Scientist: The target is a RelE/StbE family addiction module toxin from the Parcubacteria group, and the binder is an 87-residue minibinder.

Target sequence: MIEQSNYFPFFSEKLKRVLKKLEKKDRQALRQIEEQINKILNNPETGKPLRYDMKQLRRVHIGSFVLVYKILGNEIRFLDFDHHDKVYKVKS

Starting binder: QTDEEIIRYQIGSLAHNMNRLLEELFRRRPGPRAQRRVEREVLRLYRESARELERELRRLLRRGVRSPVAFAAIVERLVLRAAREFD

The two are predicted to dock like this:
Amino acid sequence: MIEQSNYFPFFSEKLKRVLKKLEKKDRQALRQIEEQINKILNNPETGKPLRYDMKQLRRVHIGSFVLVYKILGNEIRFLDFDHHDKVYKVKS
Amino acid sequence: QTDEEIIRYQIGSLAHNMNRLLEELFRRRPGPRAQRRVEREVLRLYRESARELERELRRLLRRGVRSPVAFAAIVERLVLRAAREFD
């Protein structure tokens, strides 16, 4: 039995550009990101808060990189994929 | 996730986005007759787009493509095309 979440994906332009480059440069990384996207759409709480003080932003690790998203009502907005050094250094 | 589960999910995503389009069109504050016409036209476009979406998804699935990003791109294209009918 499918348990349908009521969540629908949105992909930021920044993330779309990153994924387009990975399609050419690193298909394995792209497949791993897509697996996490599917997991998050089925269970939005999969990722942890990006930072203690940024509770609306969530992340999952894929190697040394991080996929950043947020939950907004019935949408999941996938925002960025970058090295954890760059993501965690960003001030809210 | 089976092919049929994927198709049902993406049809739901299309419906979600077509409802957003309808809400955007209503923010233009059409009169009651225009509002009913817009509702009927959005529903017609949804039905046409849903049939096309299913065909496109089955084509990708037969090729072994199971990318949620690729699926979302089809939905986005169909919604943008539908939105242009109201420009």
């Amino acid at each position: 039995m499918i348990e349908q979440s009521n969540y629908f994906p949105f992909f930021s332009e920044k993330l779309k550009r990153v994924l387009k480059k990975l399609e050419k440069k690193d298909r394995q990384a792209l497949r791993q990101i897509e697996e996490q996207i599917n997991k998050i759409l089925n269970n939005p709480e999969t990722g942890k808060p990006l930072r203690y003080d940024m509770k609306q932003l969530r992340r999952v690790h894929i190697g040394s990189f991080v996929l950043v998203y947020k939950i907004l009502g019935n949408e999941i907005r996938f925002l960025d994929f970058d090295h954890h050094d760059k993501v965690y250094k960003v001030k809210s | 996730q089976t092919d049929e589960e994927i198709i049902r999910y993406q049809i739901g995503s299309l419906a979600h986005n077509m409802n957003r389009l309808l809400e955007e069109l209503f923010r233009r504050r059409p009169g009651p007759r225009a509002q009913r016409r817009v509702e009927r036209e959005v529903l017609r476009l949804y039905r046409e787009s849903a049939r096309e979406l299913e065909r496109e998804l089955r084509r990708l699935l037969r090729r072994g493509v199971r990318s949620p990003v690729a699926f979302a791109a089809i939905v986005e294209r169909l919604v943008l095309r539908a939105a242009r009918e109201f420009d």

What does the site look like?

Colleague: The target's strands supply F8, P9, F10, F11, E75 and R77, with N6, Y7 and N74 in loops. Its helices add E13, K16, L19, E34, I37, N38 and L41. The binder faces it with helices 1 and 3. Every structure and outcome here is a computed prediction, not a laboratory measurement.

Scientist: Take the starting design as the parent, the best so far. Binder E76, in helix 3, forms a salt bridge with target K16 but sits near the like-charged E13. What is the verdict on E76→L: tighter, looser or the same?

Colleague: Much looser, by prediction. The variant has no reliable placement on the target. Leucine removes any repulsion from E13, but losing the salt bridge probably costs more.

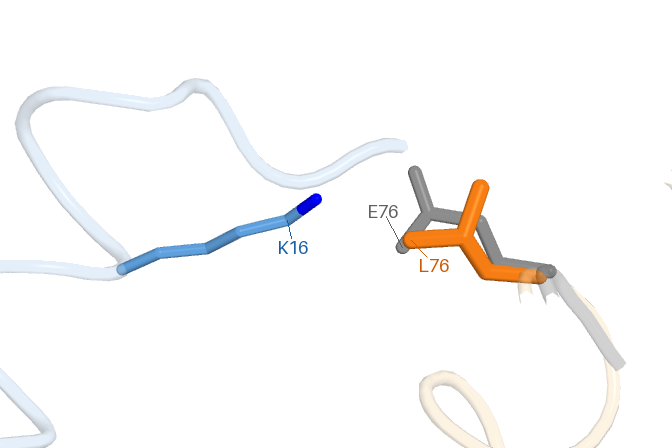
E76→L overlaid on the parent's pose near target K16, with the old side chain gray, the new one orange and target residues blue. Throughout, dashed lines are the polar contacts of just the one model drawn; some don't hold up in repeat predictions, and the text doesn't count them.

Scientist: Binder E39, in helix 2, has no lasting contact with the target. Does E39→A make a stronger or a weaker candidate?

Colleague: Stronger, the predictions suggest, so this becomes the parent. A39 also stays off the target, and contacts don't explain the gain. Alanine favors helices and might steady the fold.

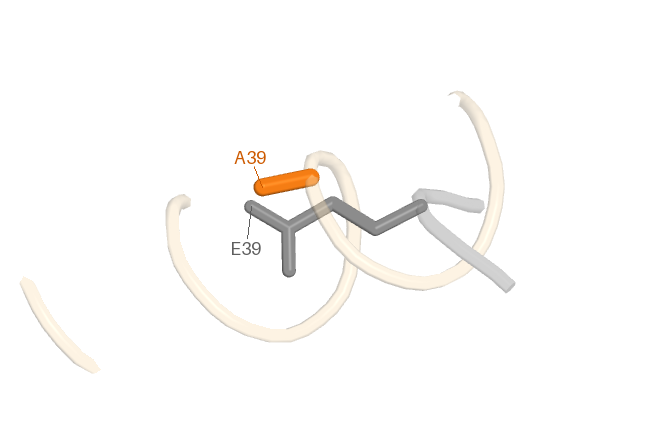
E39→A, with no target residue near enough to draw.

Scientist: Does E76→A, shortening the binder's partner for target K16, reduce affinity?

Colleague: Yes, predicted affinity falls sharply, and no dependable pose emerges. Alanine is too small to crowd anything, which points to the missing carboxylate as the trouble.

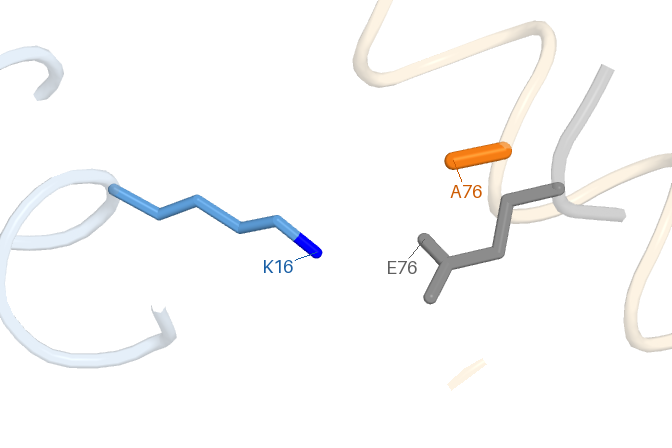
E76→A beside target K16.

Scientist: In binder helix 1, G12 grazes target F8, S13 rests against F8, and N17 against F10, while E76 in helix 3 pairs with K16. Would G12→A + S13→D + N17→S + E76→D outcompete the parent?

Colleague: No, it is expected to lose badly, and its placement is uncertain. Aspartate at 76 keeps the charge but has less reach, and at 13 it brings a charge to an aromatic surface. Either could hurt, but the edits can't be separated.

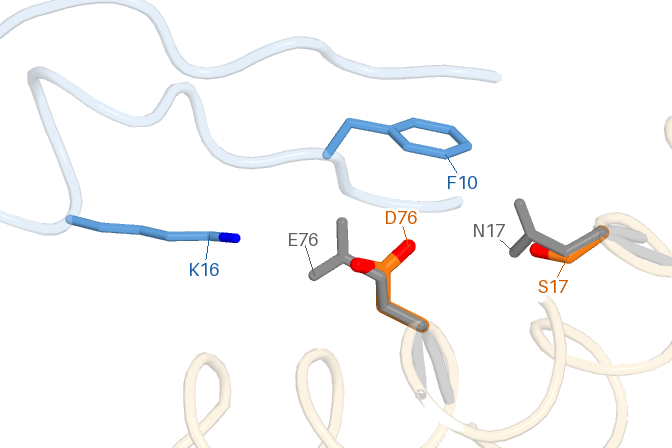
E76→D and N17→S overlaid on the parent's pose, with target F10 and K16.

Scientist: E76→R reverses the binder's charge between target E13 and K16. Would it be preferred over the parent?

Colleague: No, the parent is predicted to bind far better, and the variant finds no convincing pose. Arginine could in principle pair with E13, but it would also replace attraction to K16 with repulsion.

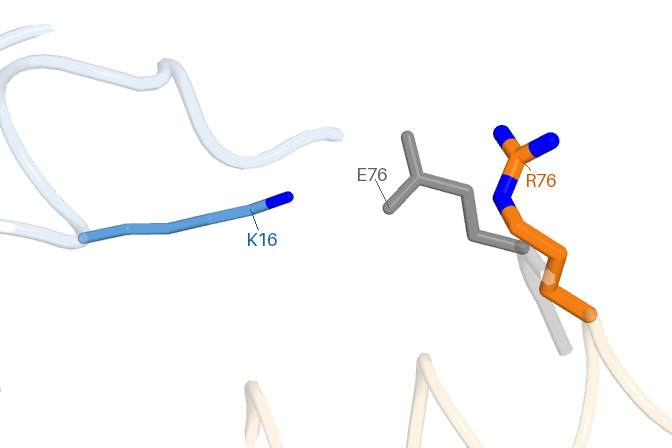
E76→R beside target K16.

Scientist: Binder R20 lies against target F10 and E75 and forms a salt bridge with E75, near the like-charged R77. G12 brushes F8, A72 rests on F11, and E76 pairs with K16. Is G12→K + R20→L + A72→D + E76→R positive, negative or null for affinity?

Colleague: Strongly negative in the prediction, with no trustworthy pose. The partners for E75 and K16 both go, and a charge arrives beside F11. E76→R is very costly alone, so this says little about the other edits.

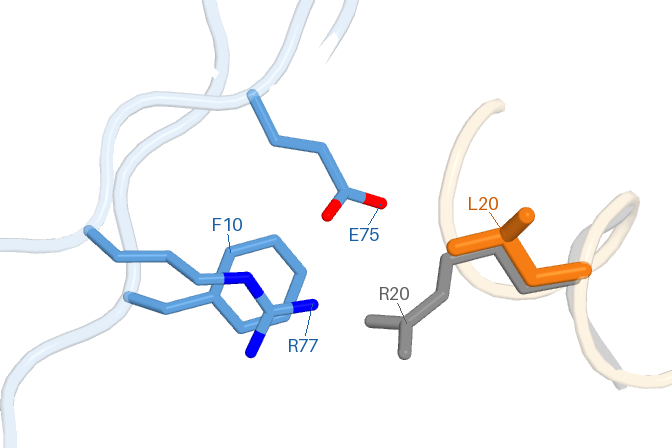
R20→L overlaid on the parent's pose, with target F10, E75 and R77.

Scientist: E76→Y puts an aromatic ring where the binder pairs with target K16. Tighter, looser or the same?

Colleague: Far looser, as modelled, without a settled pose. A ring can interact with a lysine's charge, but here that seems a poor substitute for the salt bridge.

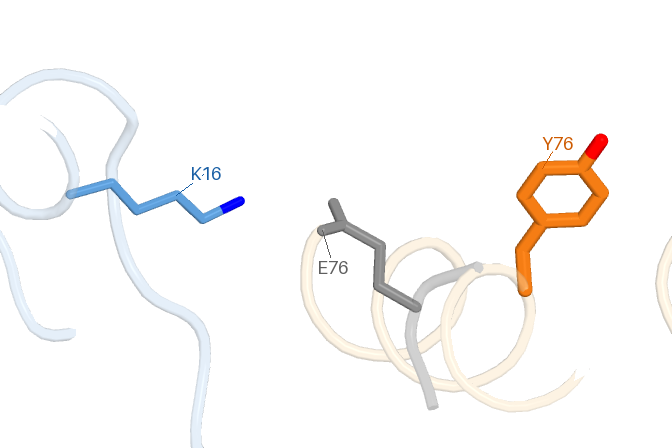
E76→Y overlaid on the parent's pose near target K16.

Scientist: Binder S13 touches target F8, and P68, in helix 3, touches E34 and I37. M18 in helix 1 and A50 in helix 2 make no consistent contact. Is S13→F + M18→F + A50→K + P68→V a stronger or a weaker candidate?

Colleague: Much stronger by prediction, and it is the new parent. F13 spreads across target F8, P9 and F10, V68 sits against I37 and N38, and F18 and K50 stay off the interface. Elsewhere, binder Y9 gains packing on target F8, H16 on F10 and V69 on E34, while R20 loses its packing on E75. Better coverage of the hydrophobic strand is a plausible reason, though no single edit can take the credit.

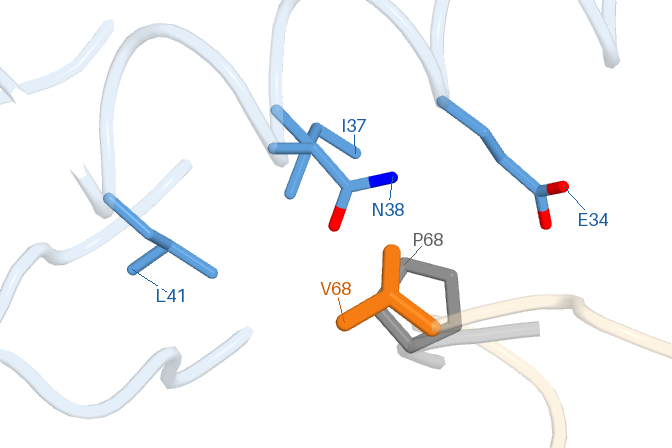
P68→V with target E34, I37, N38 and L41.

Scientist: Binder V65 lies in the loop before helix 3, with no regular target contact. Does V65→N reduce affinity?

Colleague: Yes, it lowers predicted affinity. N65 makes no regular contact either, so the interface offers no explanation. Valine may help hold the loop in shape.

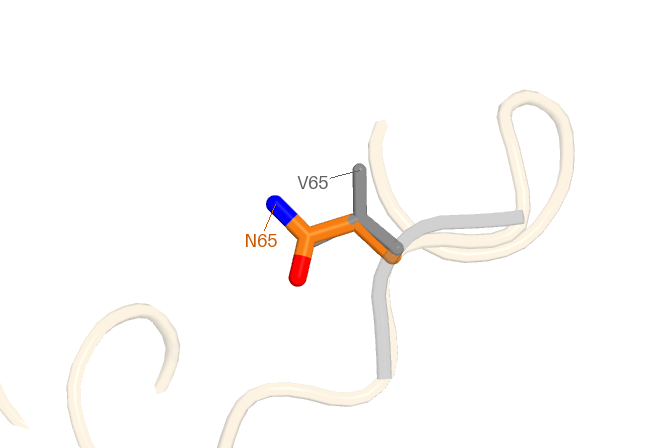
V65→N, with no target residue within drawing range.

Scientist: Binder Y9, in helix 1, leans on target F8 and hydrogen bonds to the backbone of Y7. Would Y9→F outcompete the parent?

Colleague: No, it is predicted to lose. F9 contacts target F8 and P9, but without a hydroxyl it cannot make the hydrogen bond. That bond appears to be worth more than the added packing.

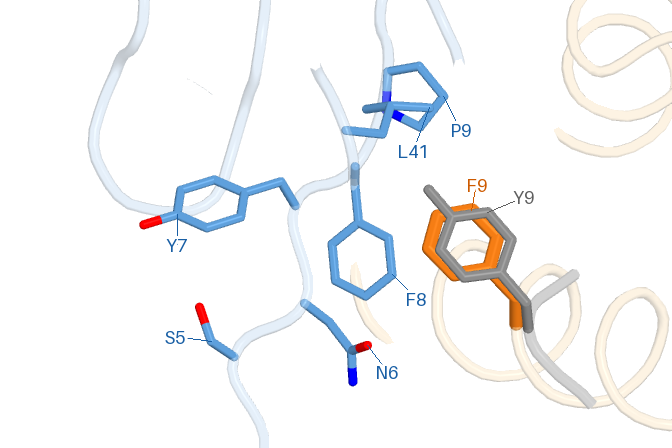
Y9→F with the target stretch from S5 to P9, and L41.

Scientist: Binder E76 still bridges to target K16, close to E13. Would E76→K be preferred for engaging the target?

Colleague: No, the computed preference is heavily for the parent, and the variant can't be placed with confidence. As with arginine, any attraction to E13 apparently fails to make up for facing K16 with a positive charge.

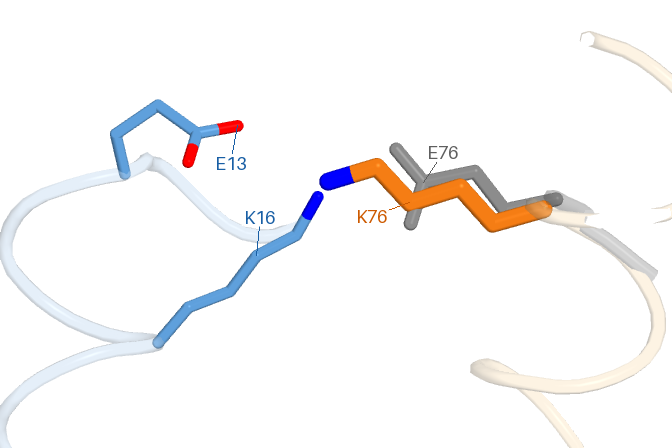
E76→K overlaid on the parent's pose, with target E13 and K16.

Scientist: Binder E5, early in helix 1, holds no stable contact with the target. How does E5→A rate for affinity?

Colleague: Strongly negative, according to the prediction. A5 has no stable contact either, yet the pose shifts and binder H16 loses its packing on target F10. Local contacts don't account for the shift. The glutamate may matter through longer-range charge effects or by stabilizing the start of the helix.

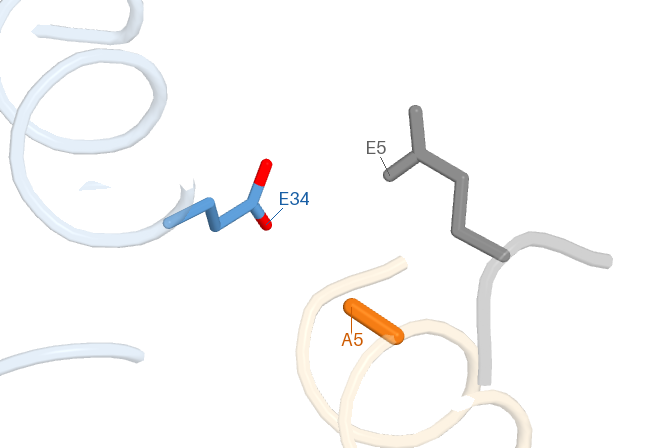
E5→A with target E34, the parent overlaid on the variant's pose.

Scientist: Binder V68 nestles against target I37 and N38. What is the verdict on V68→Y?

Colleague: Predicted binding is much looser, and no clear pose remains. Tyrosine is probably too bulky for a spot against the target helix that accommodates proline or valine.

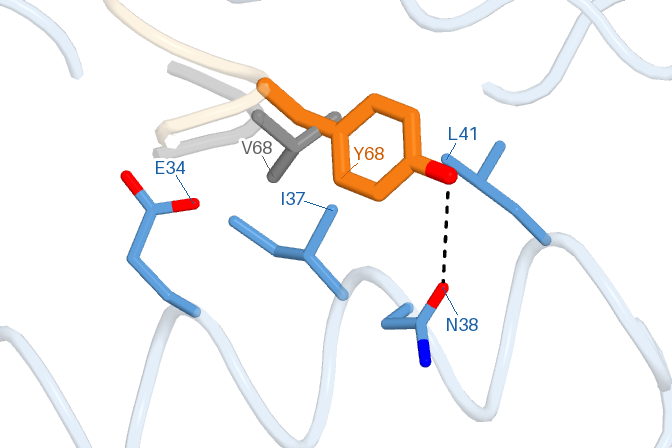
V68→Y with target E34, I37, N38 and L41.

Scientist: Binder Y9 engages target Y7 and F8, F13 covers F8, P9 and F10, the loop residue S67 hydrogen bonds to E34, and E76 pairs with K16. Is Y9→H + F13→R + S67→Y + E76→W stronger or weaker?

Colleague: Far weaker, the predictions say, with the pose left unresolved. Arginine brings a charge onto the hydrophobic strand and tryptophan cannot form the salt bridge, but with so much changed the blame can't be assigned.

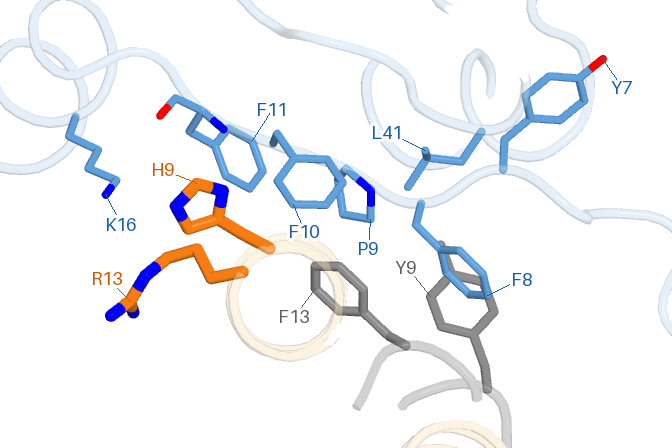
Y9→H and F13→R overlaid on the parent's pose, with target Y7 through F11, K16 and L41.

Scientist: Binder N17, in helix 1, rests against target F10. Does N17→S on its own reduce affinity?

Colleague: No, it raises predicted affinity, and the variant takes over as parent. S17 only skims F10, while binder R20 regains its packing on target E75. The smaller side chain may leave its neighbors room to settle. This edit also appeared in a variant that fared very badly, so a combination can hide a useful change.

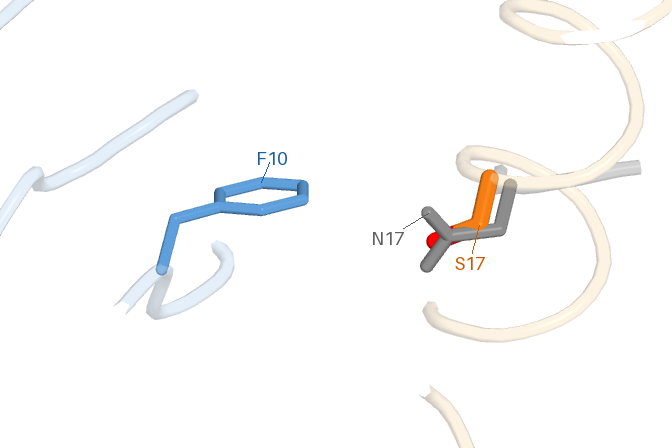
N17→S beside target F10.

Scientist: Binder V69, in helix 3, contacts target F11, L19 and E34. Y9 holds Y7 and F8, F13 lies over F8 to F10, and S67 bonds to E34. Would Y9→N + F13→L + S67→D + V69→L outcompete the parent?

Colleague: No, it is expected to fall far behind, with no credible pose. Two rings facing the strand are gone, and aspartate would put a negative charge near E34. Those are likely costs, though none is isolated here.

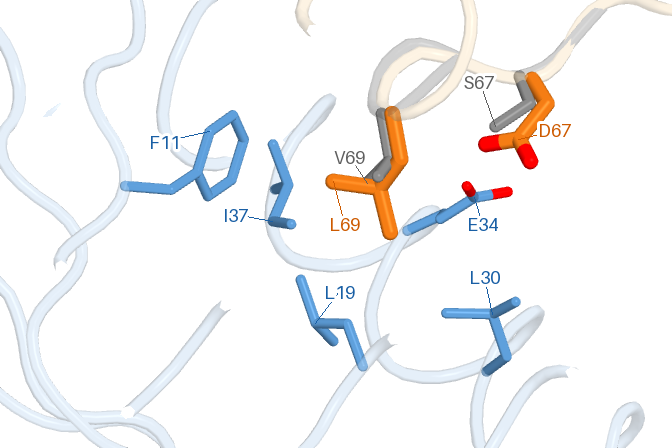
V69→L and S67→D overlaid on the parent's pose, with target F11, L19, L30, E34 and I37.

Scientist: And S67→Y alone, replacing the binder serine that hydrogen bonds to target E34? Would that be preferred?

Colleague: No, the parent binds better in the prediction. Y67 lies against target L30 and E34, but the serine's hydrogen bond is gone. Binder V68 gains a backbone hydrogen bond to E34 and Y9 reaches P9, while H16 and R20 lose packing on E75, and V69 on E34. The large ring seems to gain local contact at the expense of the fit elsewhere.

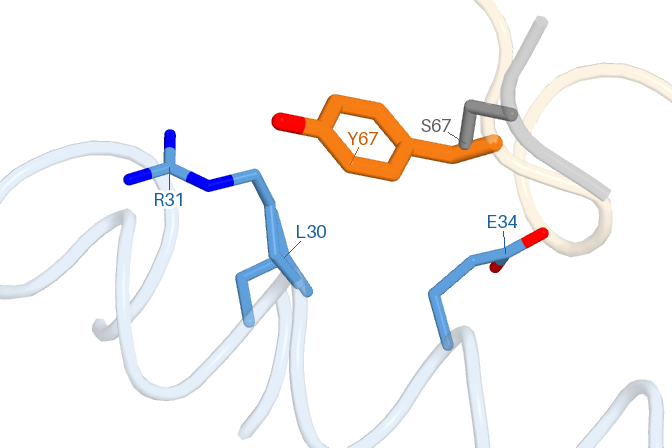
S67→Y with target L30, R31 and E34.

Scientist: In the current parent, binder E76 keeps its salt bridge to target K16, near E13. How does E76→L rate in this background?

Colleague: Strongly negative for predicted affinity. This time there is a pose, with L76 against target F10. That hydrophobic contact apparently cannot replace the pairing with K16, even with the other improvements in place.

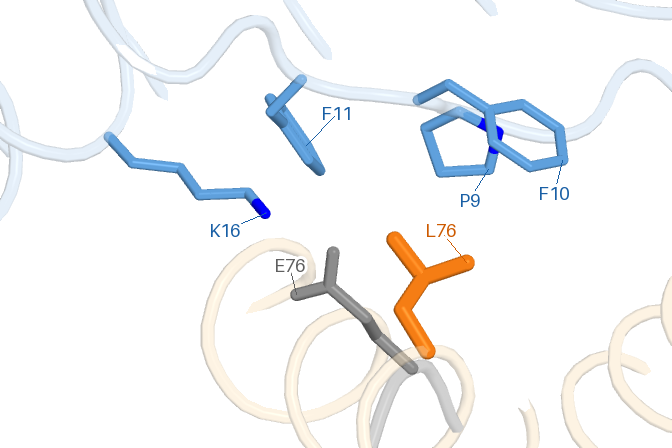
E76→L with target P9, F10, F11 and K16.

Scientist: Binder V69 sits against target F11, L19 and E34. Is V69→L alone tighter, looser or the same?

Colleague: Looser, as computed. L69 keeps those neighbors and reaches target L30, and binder Y9 picks up N6. The contacts show no obvious loss, though the compact valine may simply fit the space better.

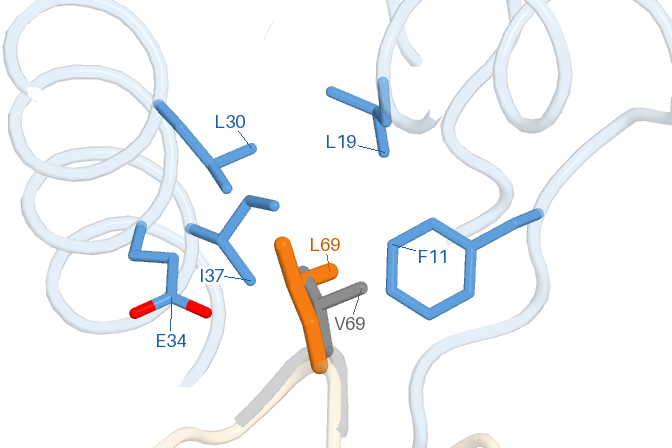
V69→L with target F11, L19, L30, E34 and I37.

Scientist: Which design is best overall?

Colleague: The one carrying S13→F + N17→S + M18→F + E39→A + A50→K + P68→V. It is predicted to bind far better than the start, with a confidently modelled interface.

Final binder: QTDEEIIRYQIGFLAHSFNRLLEELFRRRPGPRAQRRVAREVLRLYRESKRELERELRRLLRRGVRSVVAFAAIVERLVLRAAREFD

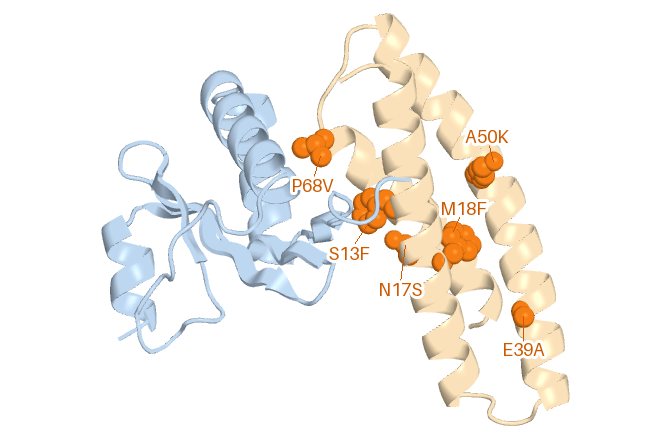
The final complex, with the target pale blue, the binder pale orange and side chains that differ from the start as orange spheres.

Scientist: So what does this target want from a binder?

Colleague: The predictions favor covering the target's F8, P9 and F10 from helix 1. That means a tyrosine at binder position 9, whose hydroxyl can reach the backbone of Y7, and a small serine at 17. Phenylalanine at 13 fits this picture, though it arrived with other edits. Binder H16 and R20 add packing and polar bonds to target E75, but neither is tested alone.

On the other side, they favor compact residues: binder S67 bonding to target E34, V68 against I37 and N38, V69 against F11 and L19, and A72 on F11. The clearest preference is for glutamate at binder position 76, paired with target K16 despite nearby E13.

They disfavor neutral or positive residues at 76, extra bulk at 67 to 69, and dropping the hydroxyl at 9. Binder E5 and V65 also look worth keeping, although neither touches the target consistently.